# Reshaping a nanobody against a diatom GrpE homolog

The site on this GrpE protein homolog, from the diatoms (Bacillariophyta), posed a problem of mixed chemistry. Leucine, isoleucine and phenylalanine side chains from helices and strands formed a greasy surface, with lysine, arginine and glutamate close by. A binder had to cover the nonpolar part without stranding any charge away from water or a partner.

Target sequence: MLDALDNFDRAFGSVEAESDFEKEVEAKYKAAYDLILETFKKLGVEQVETVGVEFDYEFHQAVMQKPSEEYEEGIVCEELAKGFKLNDQLIRAAMVVVAV

Starting nanobody (VHH): EVQLVESGGGLVRAGGSLRLSCAASLRSSDLDPLVFGWFRQDPGKEREFVAAISADGGITSYPDSVKGRFTISKDNARNAVYLQMNNLKPEDTAVYYCAVLVLIESEDDLYLYWGQGTQVTVSS

Predicted complex (target, then binder):
């Protein structure tokens, strides 16, 4: 059972480290997660780019639009859910907010 | 929860063929499988990538060491992934693991699940 990797991800998402030991544990958890992701990256699995890039209907799903002082109209200003691709072909669209 | 169960390993002569199966069970609609894969491992070494297939079955990937000899496929109805291994060589001897990369949508987090492995032994 590999549920331990699920627990690593949840721990990183909800825990703020308060001591040197806790920081070391979180770094080791993140390193294990990154190693897994790097393994699949060699296969051509990549995250879809989001914040700061032009909205791309092939890879992004716009969930909402909002005014932004930081980004020009049509630029993704927020990532709500991660997207992924394999060999540059879409597996799952990223859910984004687009600046208007 | 994800469970992966491999089968189909065994002893085969060099030049022969085997077909591995991986039965996948995903228990929650919150789990979005992205990629299924096969990896292999010799004792004392790190796991080596062997084949990948997108969850919808449309995209495959292989390292050069097995390209043209190994084929990954997915059964649309059964959540089953297969590895057809042809023209096997003694260096293909390893424990073979099925894996799935899953996105848990409520967490927006990526998880990797592994099976228990199945032994493949290729004799000269």

All structures and binding effects here were computed, not measured, and may be mistaken. Residues are numbered sequentially along each chain, not by an antibody scheme.

In the starting model, the binder's Val35, Leu101 and Leu112 gathered around target Phe40, while its framework met target Thr39 and Leu43. Binder Asp32 and Glu105 formed salt bridges with target Arg92. Each step made one replacement in the parent, meaning the best design up to that point.

## Step 1: tyrosine 111 to aspartate

With tyrosine 111 changed to aspartate, the nanobody ended up with better predicted binding. In the binder's CDR3 loop, Tyr111 had rested against target Leu5, whereas Asp111 only grazed target Ile36. These contacts did not explain the gain, although a small charged group may be easier than an aromatic ring to leave in water. Asp111 was carried forward.

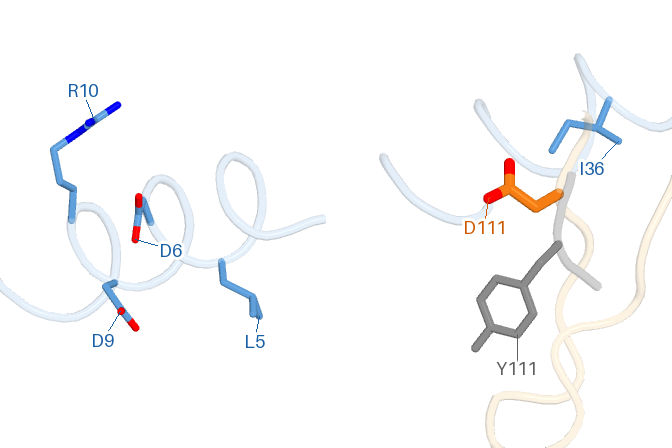
Tyrosine 111 (gray) to aspartate (orange), with target Leu5, Asp6, Asp9, Arg10 and Ile36 in blue. Throughout, dashed lines are the polar contacts of just the one model drawn; the description keeps to bonds found in a majority of the models.

## Step 2: aspartate 108 to tryptophan

Aspartate 108 to tryptophan was a large predicted regression from the parent. Asp108, in CDR3, had gripped target Lys82 through a salt bridge and hydrogen bonds involving the backbone, despite the like charge of target Glu79 nearby. The variant could not be placed reliably on the target. A bulky, neutral indole cannot pair with a lysine's charge as a carboxylate does, which probably contributed.

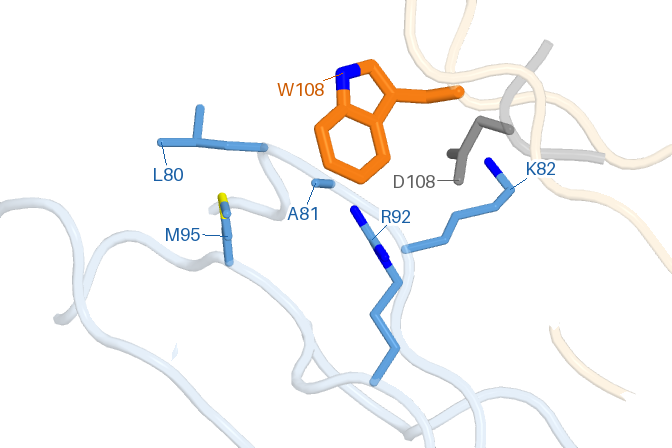
Aspartate 108 to tryptophan, with target Leu80, Ala81, Lys82, Arg92 and Met95.

## Step 3: leucine 110 to aspartate

The leucine 110 to aspartate variant was computed to be a far worse binder than the parent. Leu110, also in CDR3, had nestled among target Tyr33, Ile36 and Phe84, spanning helix and strand. No trustworthy arrangement emerged with aspartate. Among such nonpolar neighbors, a carboxylate would presumably have to shed its water for little return.

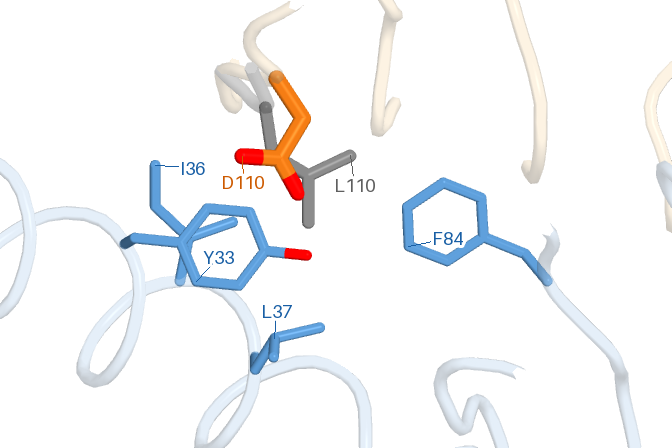
Leucine 110 to aspartate, overlaid on the parent's pose, with target Tyr33, Ile36, Leu37 and Phe84.

## Step 4: leucine 103 to arginine

As for leucine 103 to arginine, the nanobody was predicted to bind worse. Leu103 of CDR3 had lain against target Arg92. Arg103 instead touched target Phe84 and hydrogen-bonded to the backbone of target Lys82. Elsewhere, binder Asp32, Leu34 and Ala99 gained contact with target Arg92, Ile91 and Ile36, respectively. The added contacts were not enough, perhaps because the replacement brought a positive charge to an already basic patch.

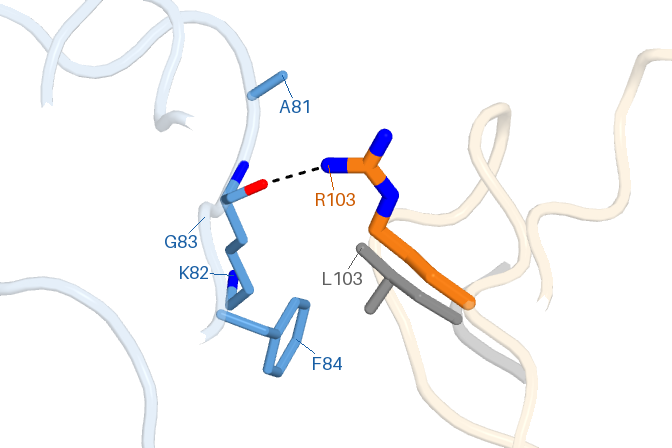
Leucine 103 to arginine, with the parent overlaid on the new pose beside target Ala81, Lys82, Gly83 and Phe84.

## Step 5: serine 54 to alanine

Serine 54 to alanine marked a decline from the parent in modelled binding. Both side chains at this CDR2 position merely brushed target Leu86, so the local contacts offered no explanation. The salt bridge between binder Asp108 and target Lys82 disappeared, but how that related to removing the serine hydroxyl was unclear.

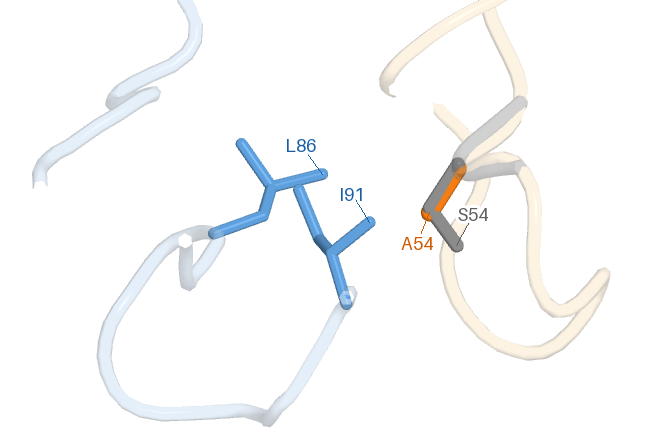
Serine 54 to alanine, with the parent overlaid on the new pose beside target Leu86 and Ile91.

## Step 6: leucine 34 to glycine

Against this target, the leucine 34 to glycine variant was expected to be a worse binder than the parent. Leu34, in CDR1, had pressed on target Phe84, while glycine made only a glancing approach to target Ile91. Binder Leu101 picked up target Val45, but binder Asp108 lost its salt bridge to target Lys82. Removing the side chain probably uncovered nonpolar surface and may have loosened the loop.

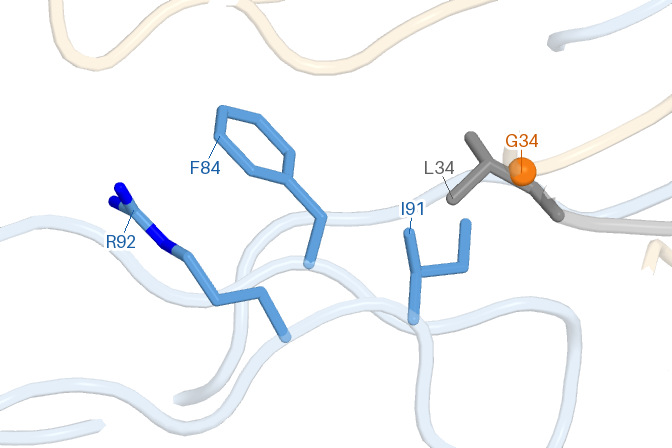
Leucine 34 to glycine, with target Phe84, Ile91 and Arg92.

## Step 7: leucine 34 to lysine

After leucine 34 was changed to lysine, predicted binding ended up far worse. The leucine's contact with target Phe84 gave way to a complex too uncertain to interpret. Lysine has a hydrocarbon stem, but its charged tip was plausibly unwelcome between that ring and target Arg92.

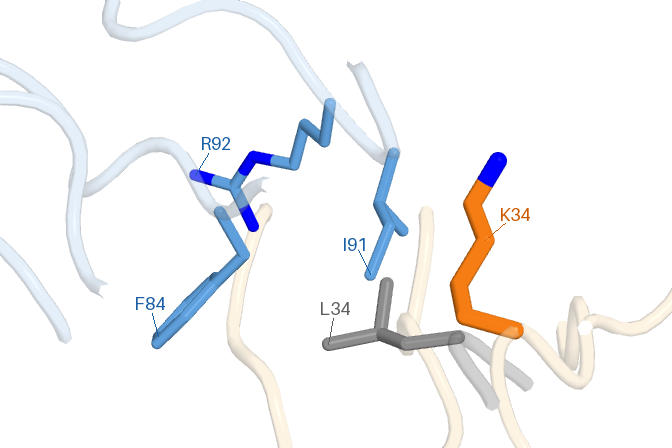
Leucine 34 to lysine, with target Phe84, Ile91 and Arg92.

## Step 8: leucine 34 to tyrosine

Leucine 34 to tyrosine brought a steep fall from the parent in computed binding. An aromatic ring might seem a natural partner for target Phe84, where the leucine had sat, yet no dependable binding geometry was found. The longer, rigid, hydroxyl-tipped side chain may not have fitted the space available.

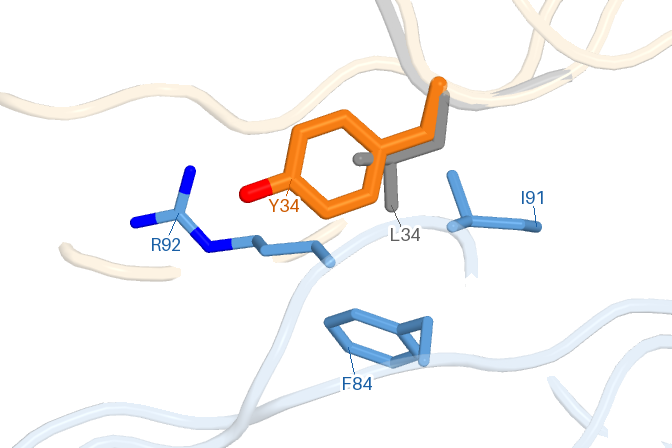
Leucine 34 to tyrosine, overlaid on the parent's pose, with target Phe84, Ile91 and Arg92.

## Step 9: leucine 110 to phenylalanine

The leucine 110 to phenylalanine variant was a worse predicted binder than the parent. Leucine had fitted against target Tyr33, Ile36 and Phe84, whereas the variant's position on the target was uncertain. The penalty was smaller than with aspartate, suggesting that nonpolar character helped here but that size and shape also mattered.

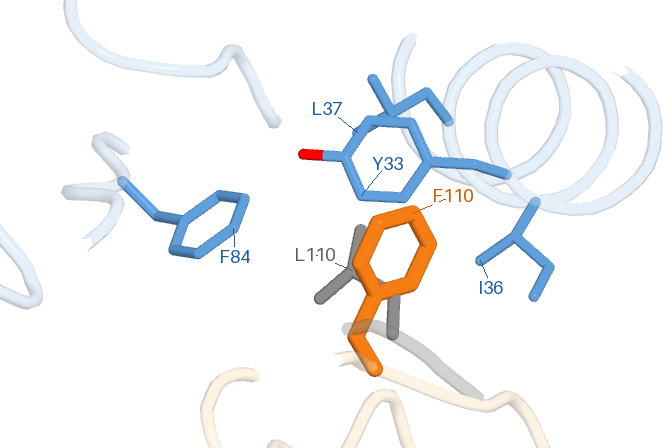
Leucine 110 to phenylalanine, overlaid on the parent's pose, with target Tyr33, Ile36, Leu37 and Phe84.

## Step 10: aspartate 108 to leucine

As for aspartate 108 to leucine, the nanobody was expected to bind far worse, and it found no convincing placement. Leucine would have relieved any repulsion from target Glu79, but its side chain could supply neither a salt bridge nor a hydrogen bond to target Lys82. Together with the tryptophan result, this pointed to lost polar pairing more than to bulk alone.

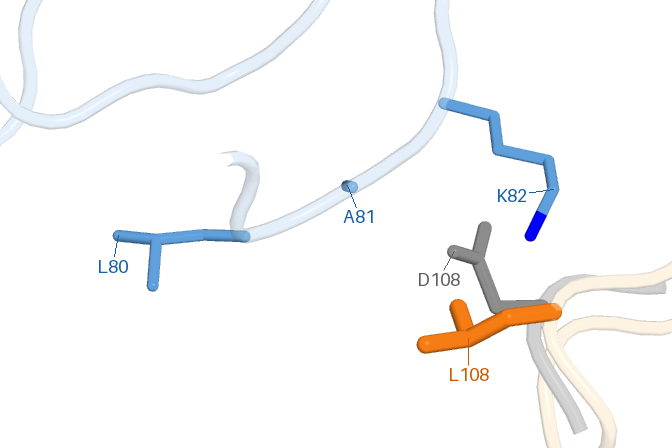
Aspartate 108 to leucine, overlaid on the parent's pose, with target Leu80, Ala81 and Lys82.

## Step 11: leucine 34 to serine

Leucine 34 to serine was a severe setback for predicted binding, and left no reliable complex to inspect. A short, polar side chain was unlikely to cover target Phe84 as leucine had. The contacts did not reveal why serine fared worse than glycine, though burying a hydroxyl could have added a cost.

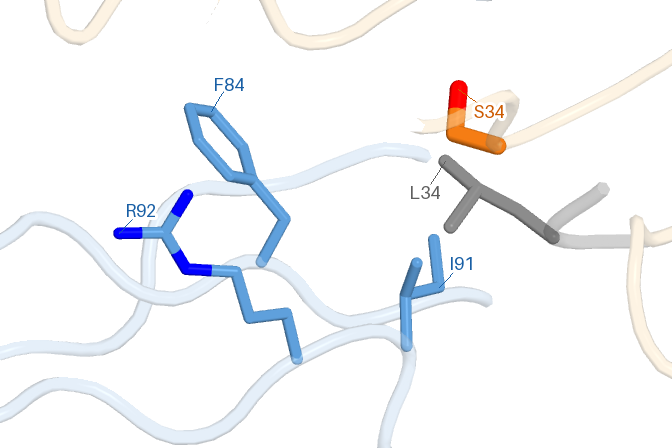
Leucine 34 to serine, with target Phe84, Ile91 and Arg92.

## Step 12: leucine 34 to arginine

The leucine 34 to arginine variant was modelled as a much poorer binder than the parent. How it would sit on the target remained unresolved. Like lysine, arginine exchanged a compact partner for target Phe84 for a long cation near target Arg92. Smaller, aromatic and positively charged residues had all lost ground, implying that this position depended on both the shape and the greasiness of leucine.

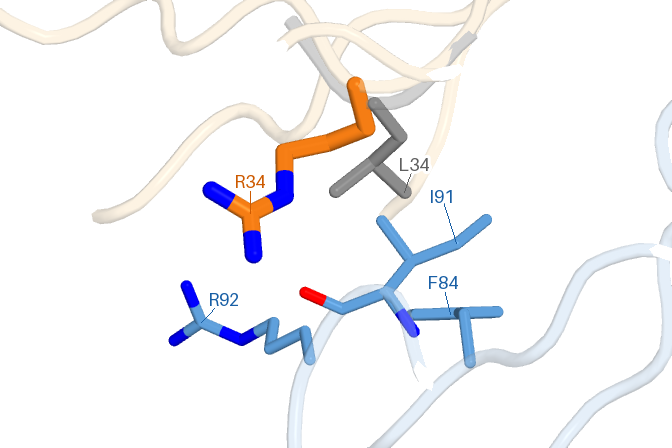
Leucine 34 to arginine, overlaid on the parent's pose, with target Phe84, Ile91 and Arg92.

## Step 13: serine 61 to glutamine

With serine 61 changed to glutamine, the nanobody ended up binding better in the prediction. Ser61 of CDR2 had hydrogen-bonded to target Asn87 and to the backbone of target Leu43. Gln61 gave up the Asn87 bond, kept the backbone bond and also leaned against Leu43. Binder Leu34 meanwhile gained contact with target Ile91. The longer side chain seemed to add surface contact while still satisfying a polar group. Gln61 joined Asp111 in the parent.

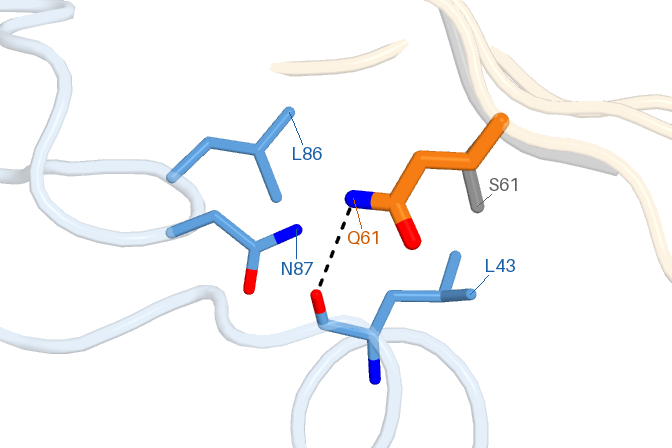
Serine 61 to glutamine, with the earlier binder overlaid on the new pose beside target Leu43, Leu86 and Asn87.

## Step 14: leucine 103 to isoleucine

Leucine 103 to isoleucine was a predicted improvement on the parent. Both isomers lay against target Phe84 and Arg92, so the visible differences were elsewhere: binder Leu34 gained contact with target Arg92, and binder Asp108 with target Ala81. Moving the branch closer to the backbone may have seated the loop more snugly, without the charge that arginine had introduced. Ile103 was kept.

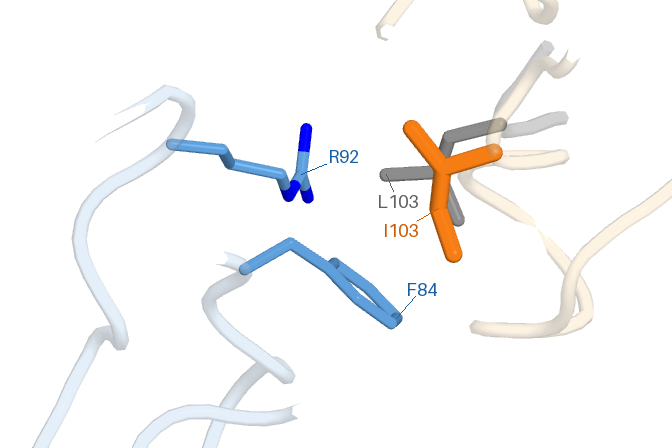
Leucine 103 to isoleucine, with target Phe84 and Arg92.

## Step 15: tyrosine 113 to lysine

The tyrosine 113 to lysine variant was computed to be about as good a binder as the parent. Tyr113, at the end of CDR3, had only skimmed target Asp3, and Lys113 just reached target Tyr29. The new charge formed no salt bridge, so one marginal contact apparently substituted for another. The parent retained tyrosine.

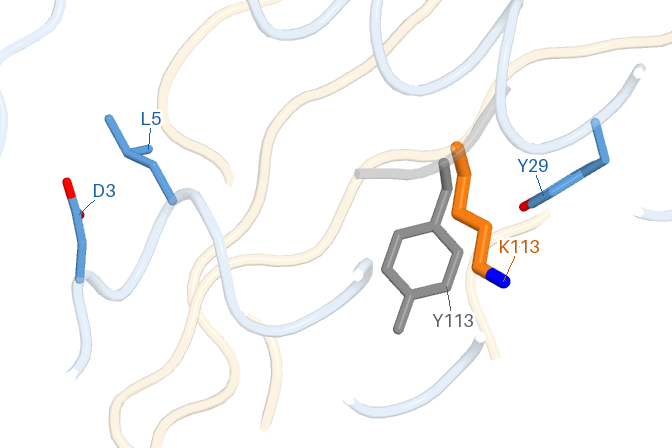
Tyrosine 113 to lysine, with target Asp3, Leu5 and Tyr29.

## Step 16: tyrosine 113 to alanine

As for tyrosine 113 to alanine, the nanobody was predicted to bind about as well as before. The faint touch on target Asp3 vanished, and alanine made no consistent contact of its own. The ring therefore appeared to contribute little to the interface, and the parent stayed unchanged.

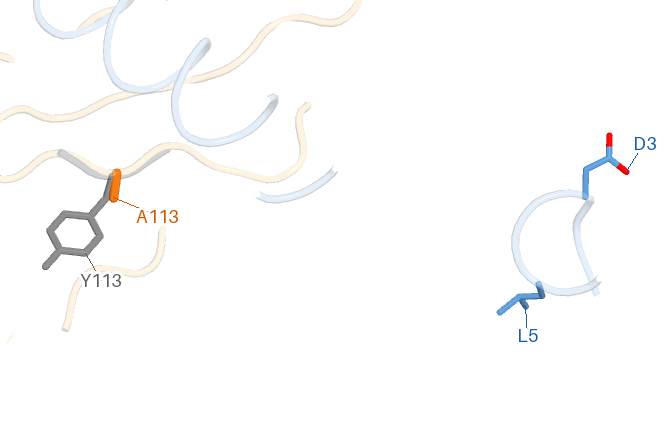
Tyrosine 113 to alanine, with target Asp3 and Leu5.

## The design with Gln61, Ile103 and Asp111

The best design combined tyrosine 111 to aspartate, serine 61 to glutamine and leucine 103 to isoleucine. It was predicted to bind far better than the starting nanobody, and its interface was modelled with confidence. In this complex, binder Asp111 hydrogen-bonded to target Tyr33, a possible benefit not seen when the replacement was first made.

Final sequence: EVQLVESGGGLVRAGGSLRLSCAASLRSSDLDPLVFGWFRQDPGKEREFVAAISADGGITQYPDSVKGRFTISKDNARNAVYLQMNNLKPEDTAVYYCAVLVIIESEDDLDLYWGQGTQVTVSS

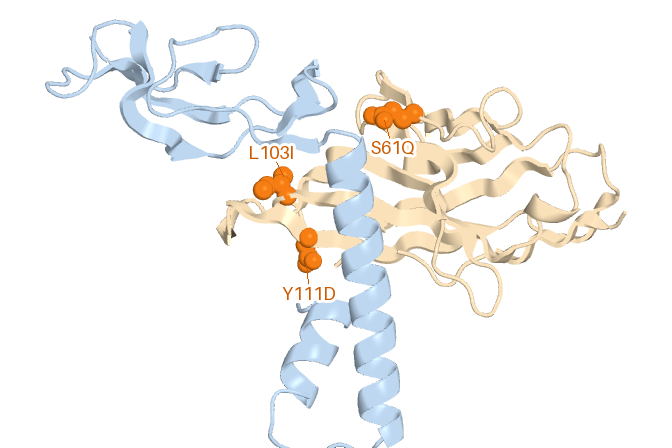
The whole final complex, with the target in pale blue, the binder in pale orange and its Gln61, Ile103 and Asp111 side chains as orange spheres.

## What this target wants from a binder

The predictions favored medium-sized aliphatic side chains around target Phe84: leucine at binder positions 34 and 110, and isoleucine at 103. Beside them, they favored aspartate at binder position 108 to pair with target Lys82. Glutamine was preferred to serine at binder position 61, against target Leu43, and aspartate to tyrosine at 111, while position 113 tolerated both replacements tried.

The final model also had binder Asp32 and Glu105 paired with target Arg92. The binder's nonpolar Val35, Phe39, Phe49, Leu101, Leu112 and Trp114 covered the helical surface around target Ile36, Phe40 and Leu43. None of these binder positions was varied, so their individual importance remained untested.

The predictions argued against shrinking, enlarging or charging binder Leu34, putting an acid or an aromatic ring at 110, placing a positive charge at 103, or exchanging the acid at 108 for a hydrophobic group. They also favored keeping binder Ser54, for reasons the contacts left unclear. Overall, they rewarded closely fitted nonpolar side chains on the greasy surface, with acidic partners for the basic residues beside it.